# Fitting a minibinder to the TIFA inhibitor of Polypteridae

The binder covers a surface of strands and loops on the TIFA inhibitor from Polypteridae, where aromatic and aliphatic side chains lie among charged ones. The target shown may be one domain of that protein, and the binder is a helical miniprotein of 67 residues. Every structure here is predicted, and every outcome is inferred from those predictions without any measurement.

Target: LDEKHHDNLAKIDITLYHPEGQNGIFQDVTKKDQCCIFQNFSIGRSPKCNLQLNHKFISRRHFELEPYFIKGNPYLCFSLKNLSHKGILKVNGMNIEYLQKTPIHAKNTILFSGFQMLVTVDQSVSWDGYVCEIHVSDSPVIHMKQPEENDESDVI

Starting binder: EPSYELLELLRQVVELRREATSEEKKRMAEELKAILVELIMTGIYSSAEIAAIRERIRILRERVEAQ

A model of the two together, with the target as the first chain:
């Protein structure tokens, strides 16, 4: 039985960074790709989450990506639902409140509890679900400042 | 507009296809998948069509669980 003939999977790439990332925060991050048949993809401190982050400012279930289809669109879409009372969760520059949902686009920046997370969603026909690949970066992955000349008259 | 009901049914069908050990059961799952894909793409369906699909899924699940 060859399962490869039926693989219509969306691909999600997640890249993570935390300035304290060398202190075991990412020790339980799964290196294997995770294939999901349309289940929500959870992020949190709990070992039951798809992406487990070991940090005191992370809720047991902090947020999740929720898959869905739109009429006429064969490409799986995702929304992010904030499940945490703790701290600020920013998605693409917008604060997302507890239980609020926001759409996930092809490229996304997510900031929460000192973490930086890049999420990309590759458009492909997705009738069988999705696969999520997770990478941990040793350096910042989100450009936080646009003007390098935020003070200093020497910018002139 | 999201098709959460259709997505849940599609999830169940894809899961049953993976669990099925015979080509007959896999074919039943593929037929149901094709129907659900069409309904998602057109957005045109009735409650009666959904009920019929749920019944076919129930039958397939019973056969898969019996293997």
């Amino acid at each position: 039985l060859d399962e490869k003939h039926h693989d219509n999977l969306a691909k999600i790439d997640i890249t993570l960074y935390h300035p304290e990332g060398q202190n075991g925060i990412f020790q339980d991050v799964t290196k294997k790709d995770q294939c999901c048949i349309f289940q929500n993809f959870s992020i949190g401190r709990s070992p039951k989450c798809n992406l487990q982050l070991n940090h005191k400012f992370i809720s047991r279930r902090h947020f999740e990506l929720e898959p869905y289809f739109i009429k006429g669109n064969p490409y799986l879409c995702f929304s992010l639902k904030n499940l945490s009372h703790k701290g600020i969760l920013k998605v693409n520059g917008m604060n997302i409140e507890y239980l609020q949902k926001t759409p996930i686009h092809a490229k996304n920046t997510i900031l929460f509890s000192g973490f930086q997370m890049l999420v990309t969603v590759d458009q492909s026909v997705s009738w069988d679900g999705y696969v999520c690949e997770i990478h941990v970066s040793d350096s910042p992955v989100i450009h936080m400042k646009q003007p390098e000349e935020n003070d200093e008259s020497d910018v002139i | 507009e999201p098709s959460y009901e259709l997505l849940e049914l599609l999830r169940q069908v894809v899961e049953l296809r993976r669990e099925a050990t015979s080509e007959e059961k896999k074919r039943m799952a593929e037929e149901l998948k094709a129907i659900l894909v069409e309904l998602i793409m057109t957005g045109i369906y009735s409650s009666a069509e959904i009920a019929a699909i749920r019944e076919r899924i129930r039958i397939l699940r019973e056969r898969v669980e019996a293997q």

At the start, the binder's first helix lies against the target's I37, F38 and F69, while its second meets W127 and the loop around G72. Both helices reach the target's D128. Each round makes substitutions in the binder and compares the variant with the parent sequence, the best design up to that point.

## The two helices across the target's loops

Round 1. What happens with V14->A in the first helix and E23->R, K26->Q and E30->N in the second?

Result: The variant scores far below the parent sequence. Binder V14 rests on the target's I37 and D128, whereas alanine only grazes I37, and binder R17 loses its salt bridge to D128. The other substituted positions have little or no target contact, so the shorter side chain at 14 is the likeliest cause.

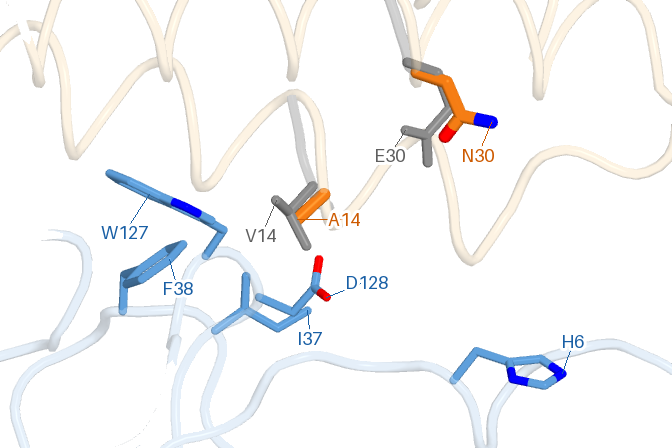
V14->A and E30->N near target I37, F38, W127 and D128, with old side chains gray, new ones orange and target residues blue. Dashes in these pictures mark polar contacts in a single prediction; the discussion ignores those that don't recur across predictions.

Round 2. How does the first helix take L7->P and V14->N?

Result: This pair is expected to hurt greatly. Proline keeps leucine's contacts with target F38 and F69 and adds P67 and Y68, while binder Y4 gains a hydrogen bond to target S79. However, asparagine lets go of target D128, and binder M41 separates from target G72. A polar amide may be a poor neighbor for the target's oily I37.

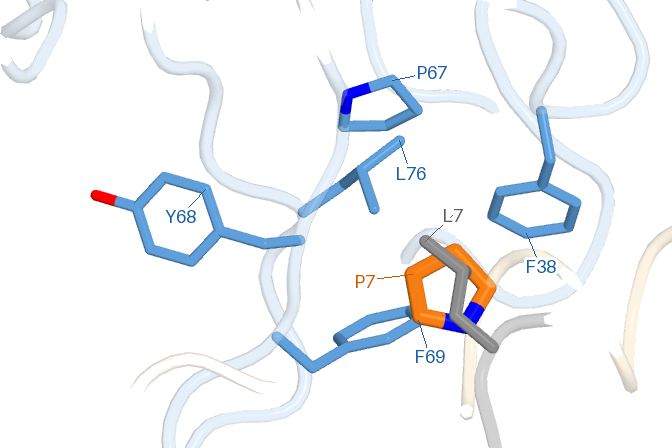
L7->P beside target F38, P67, Y68 and F69.

Round 3. Do S3->D in the opening loop and V37->I in the second helix matter?

Result: The variant scores level with the parent sequence, which stays in place. Binder position 3 still just brushes target F69, and isoleucine sits on target W127 as valine does. Binder R17 loses its salt bridge to target D128, suggesting that this bridge is dispensable.

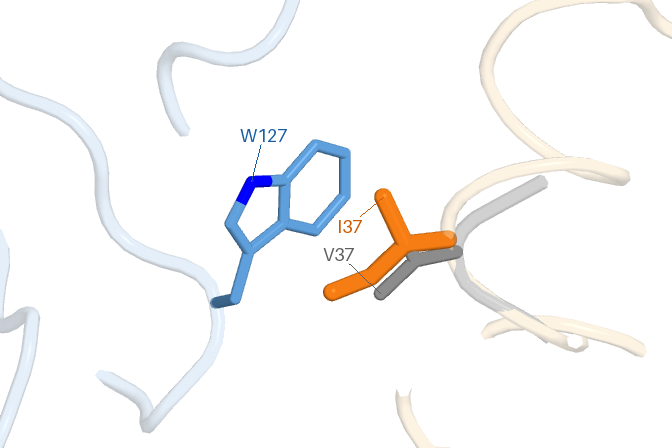
V37->I beside target W127.

Round 4. What about L7->P, E8->R, V37->I and I40->V together?

Result: The combination scores above the parent sequence and replaces it. Proline, often tolerated near the start of a helix, adds target Y68 to the F38 and F69 contacts. Binder Y4 reaches target E66 and S79, and binder L10 gains F69.

The smaller V40 keeps target F69 and W127 and takes over M41's backbone hydrogen bond to target G72. Binder I37 stays on W127, R8 has no lasting contact, and V14 and R17 release target D128. Closer seating may explain the gain, though no substitution can claim it alone. With proline in both rounds, suspicion for round 2 shifts toward V14->N.

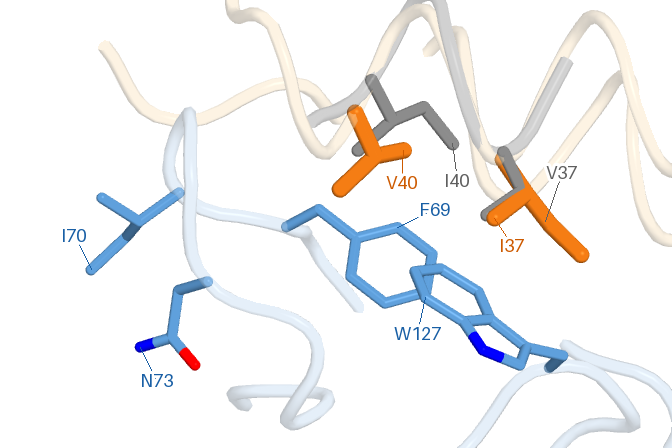
I40->V and V37->I near target F69, I70, N73 and W127.

## The first helix along the strands and the F38 loop

Round 5. How do Y4->Q and R11->S fare in the first helix?

Result: They are expected to hurt badly. Binder Y4 lies against target E66 and Y68 and hydrogen-bonds to S79, but glutamine offers only a hydrogen bond to E66. Binder R11 spans target I37, F38 and Q39, while short serine reaches just F38. Binder S3 also loses the backbone hydrogen bond to target F69 that it has in the parent sequence.

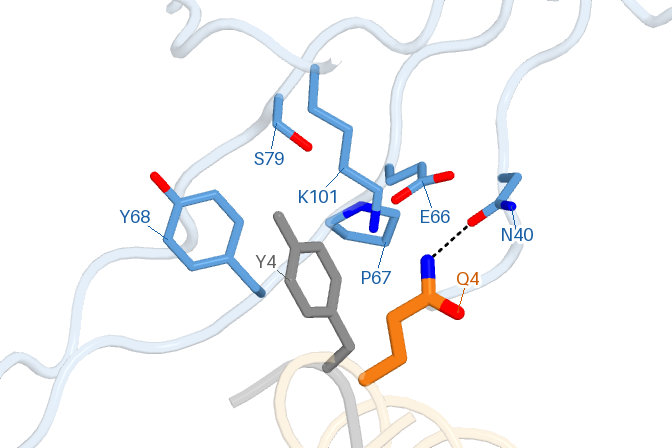
Y4->Q near target E66, Y68 and S79.

Round 6. What follows from pairing S3->D with V14->N?

Result: This variant scores below the parent sequence. Aspartate preserves the backbone bond to target F69. Asparagine trades valine's packing on target I37 for a hydrogen bond to the backbone of target W127. Since S3->D shows no evident cost in round 3, that trade is probably the problem: a new hydrogen bond need not repay lost nonpolar contact.

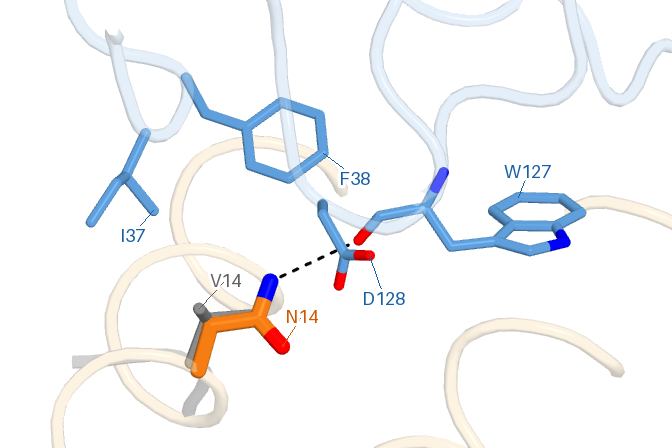
V14->N among target I37, F38, W127 and D128.

Round 7. Where do S3->V in the loop and L10->V in the first helix lead?

Result: The design scores far below the parent sequence, and the prediction cannot place it reliably. Binder L10 normally lies on target F38 and F69. Valine is shorter and less suited to a helix, so it may leave a gap, although the loop substitution could also contribute.

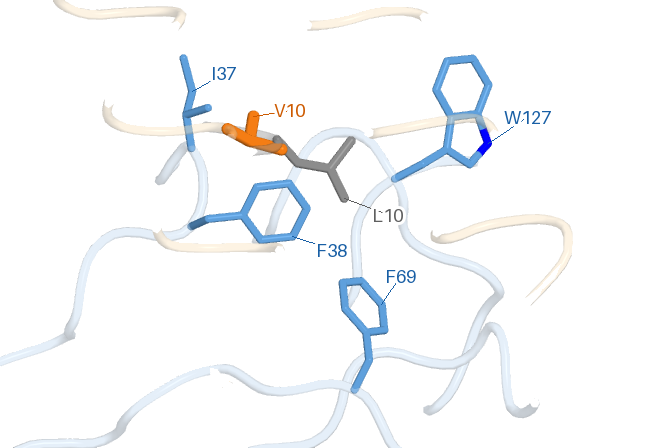
L10->V near target F38, F69 and W127.

Round 8. What is the effect of S3->D, P7->F, V14->N and, in the second helix, E38->R?

Result: A large loss is expected. Phenylalanine keeps proline's neighbors and adds target P67, but binder Y4 loses target E66, Y68 and S79, and D3 barely reaches F69. The bulky ring may push the binder's tip away. Binder N14 touches target I37 and bonds to W127's backbone, and R38 stays clear of the target. Gains elsewhere, including binder L10 on target W127, do not compensate.

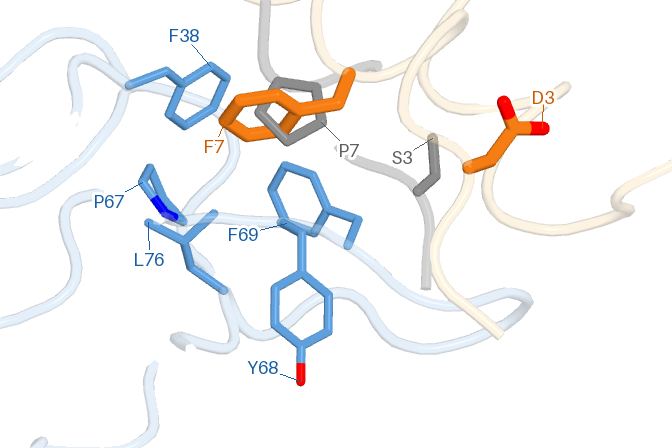
P7->F and S3->D near target F38, P67, Y68 and F69.

Round 9. How does the binder respond to P2->F in the loop, R11->I and E15->Q in the first helix, and I37->T in the second?

Result: It scores well below the parent sequence, by a large margin. Phenylalanine gives up proline's contact with target Y68. The other substitutions keep their neighbors, so contacts explain little more. Threonine's hydroxyl may suit the face of target W127 less than valine or isoleucine does.

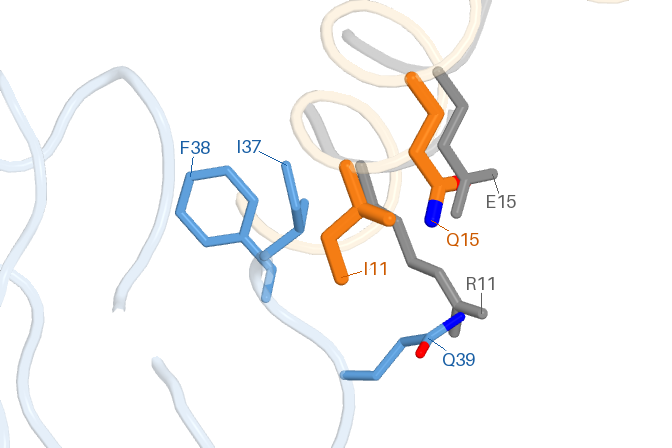
R11->I and E15->Q beside target I37, F38 and Q39.

## Around the target's Y68, F69 and W127

Round 10. What do P7->L in the first helix and V40->M in the second do?

Result: Together they are expected to hurt severely. Leucine loses target Y68, binder S3 loses its bond to F69, and binder Y4 slips off E66 and Y68. Methionine still touches target F69 and W127 but lacks the backbone bond to G72. Larger side chains may be holding both helices away.

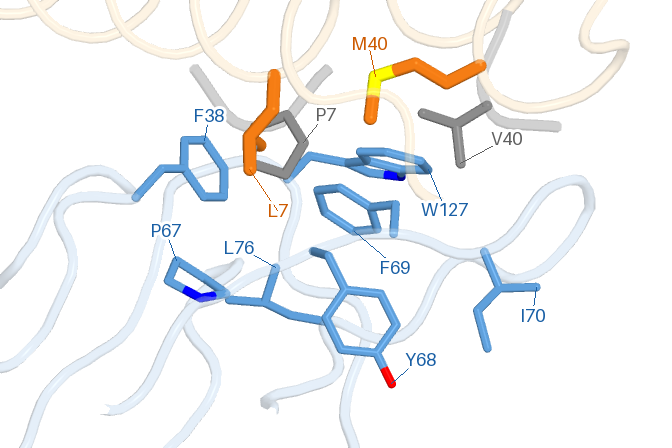
V40->M and P7->L near target F38, Y68, F69 and W127.

Round 11. And Y4->M with V40->Y?

Result: The pair scores far below the parent sequence, with no trustworthy binding pose. Methionine lacks the hydroxyl that binder Y4 offers target S79, and tyrosine may be too large for valine's place against target F69 and W127. Either could be responsible.

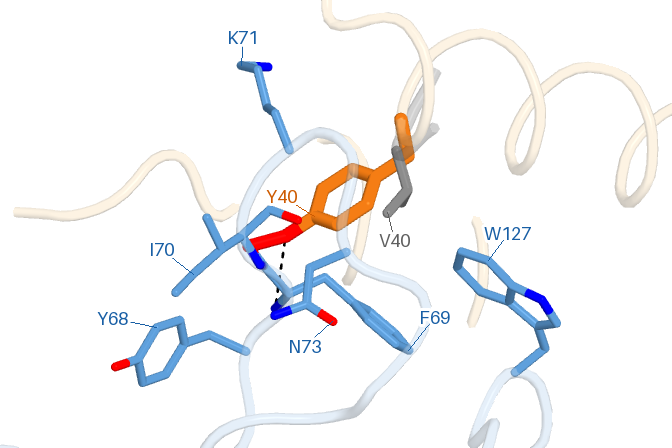
V40->Y near target F69, I70, N73 and W127.

Round 12. What comes of Y4->A and R18->M, both in the first helix?

Result: These are expected to hurt considerably, another large drop. Alanine retains target E66 but loses Y68 and S79. Methionine only skims target I37, against which arginine rests. Both changes thin the interface, and their effects cannot be separated.

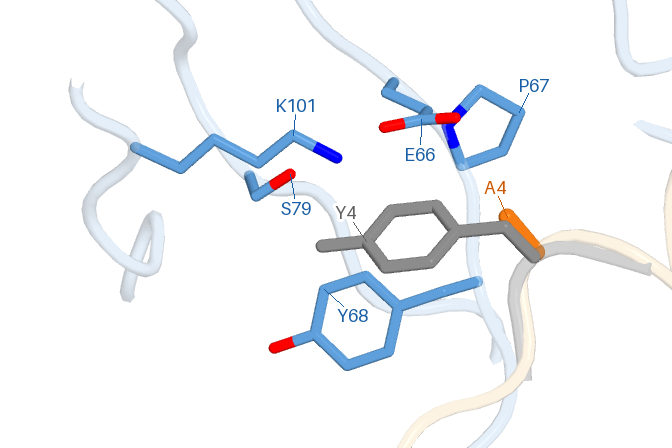
Y4->A near target E66, Y68 and S79.

Round 13. How do L10->F and E15->W sit in the first helix?

Result: They are expected to help, and the variant becomes the parent sequence. Phenylalanine keeps target F38 and F69 and extends to W127, plausibly filling the space among these aromatic rings. Tryptophan lies on target I37 as glutamate does, but with more nonpolar surface. The credit may be shared.

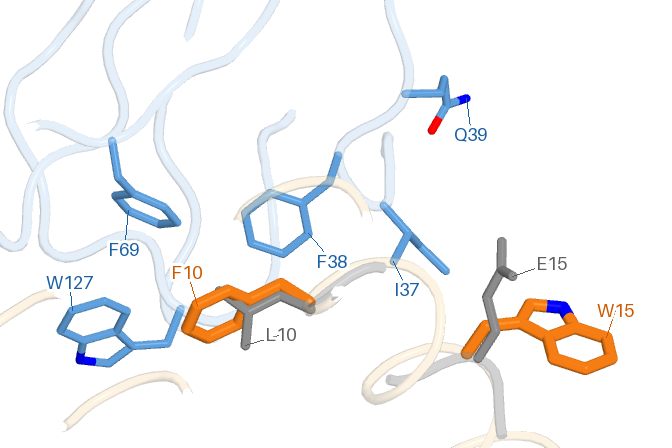
L10->F and E15->W near target I37, F38, F69 and W127.

Round 14. What if F10->Y is combined with E30->F in the second helix?

Result: The variant scores far below the parent sequence, and its placement is uncertain. Binder E30 has no lasting target contact, which points toward position 10. Tyrosine may bury its hydroxyl among target F38, F69 and W127 without a hydrogen-bond partner.

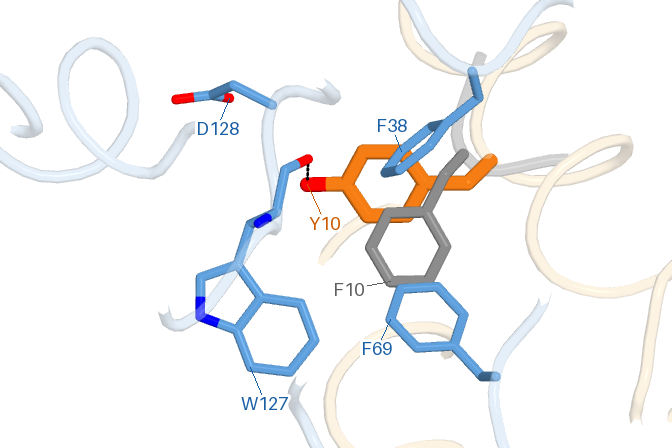
F10->Y among target F38, F69, W127 and D128.

Round 15. How does F10->Y fare alongside V40->Y?

Result: This pair is expected to hurt heavily, and no dependable pose emerges. Binder positions 10 and 40 both face target F69 and W127, so the tyrosines may crowd the same space. Each appears in an earlier large loss, though never alone.

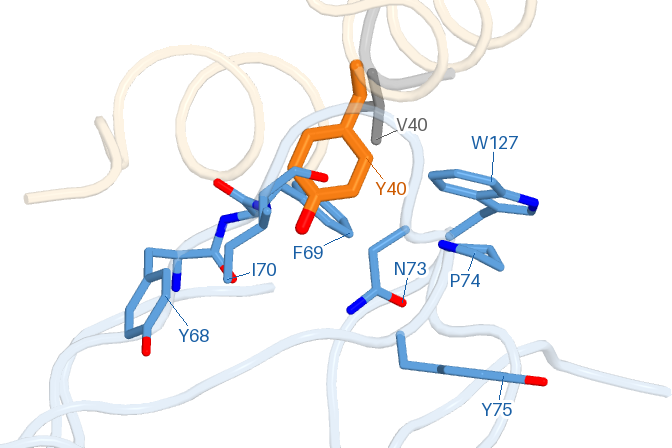
V40->Y near target F69, N73 and W127, with the variant laid onto the earlier design's pose.

Round 16. What do P7->L, F10->L, V14->N and V40->I add up to?

Result: The design scores far below the parent sequence. All the substituted positions keep their target neighbors, and binder N14 adds a bond to target W127's backbone. Only binder Y4's bond to target S79 disappears. Contacts hardly explain so large a drop, so the closeness and chemistry of the fit may matter more.

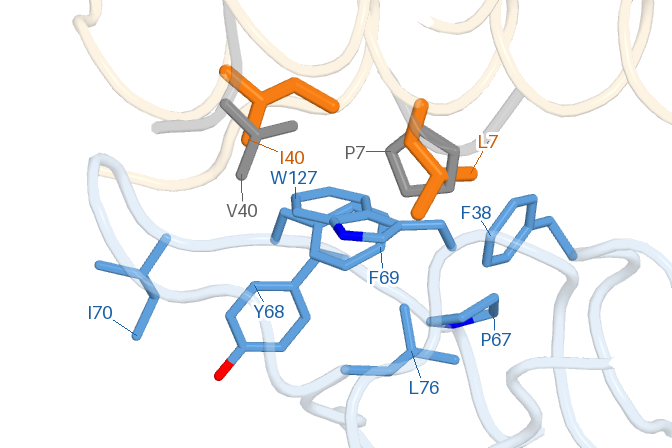
P7->L and V40->I near target F38, Y68, F69 and W127.

## The second helix

Round 17. What happens with E38->R and L39->F?

Result: The variant scores above the parent sequence and is carried forward. Neither binder position touches the target steadily, before or after. Elsewhere, binder V14 regains target D128, and binder R18 forms a salt bridge with target D7. The effect may be indirect, through helix packing or overall charge, but the contacts do not establish how.

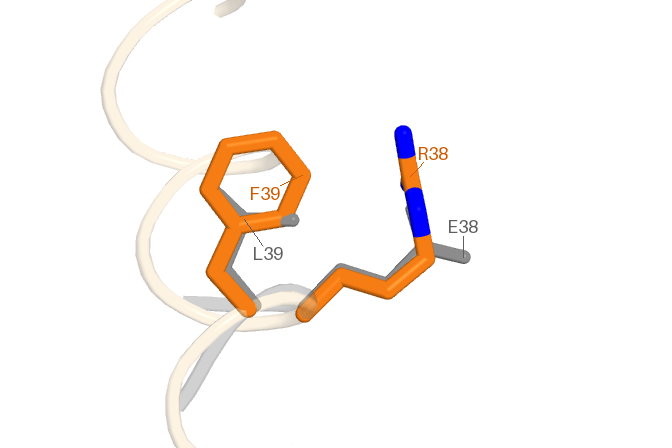
E38->R and L39->F, with no target residue close enough to be drawn.

## What this target wants from a binder

The best design comes from round 17. It scores far above the start, has a confidently predicted interface, and carries L7->P, E8->R, L10->F, E15->W, V37->I, E38->R, L39->F and I40->V.

Final binder: EPSYELPRLFRQVVWLRREATSEEKKRMAEELKAILIRFVMTGIYSSAEIAAIRERIRILRERVEAQ

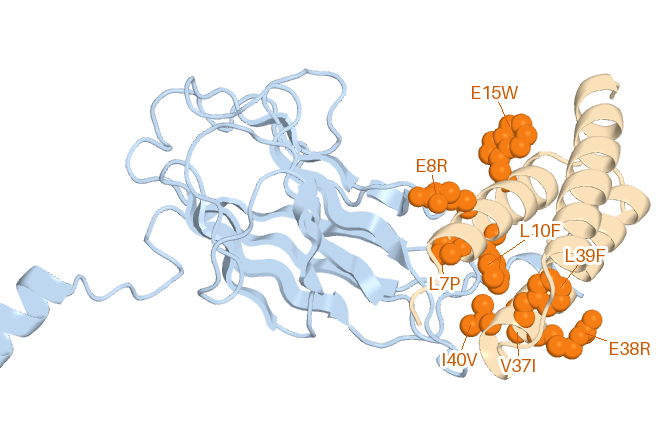
The final complex, with the target pale blue, the binder pale orange and side chains that differ from the start as orange spheres.

Because the substitutions come in groups, preferences at single positions remain inferences. The predictions favor a nonpolar core against target F38, F69 and W127, with phenylalanine at binder position 10, compact proline at 7, valine at 40, and isoleucine or valine at 37. Binder M41 extends this packing to target G72 and P74.

At the binder's tip, they favor P2 against target Y68 and tyrosine at 4, whose ring covers E66 and Y68 while its hydroxyl reaches S79. Backbone hydrogen bonds join binder S3 to target F69 and binder V40 to target G72. Around target I37, they favor valine at binder position 14 and long arginines at 11 and 18. Salt bridges from binder R18 to target D7 and from binder K33 to target D128 complete the modelled interface.

The predictions argue against bulk at binder positions 7 and 40, valine or tyrosine at 10, alanine or asparagine at 14, and removing the tyrosine at 4.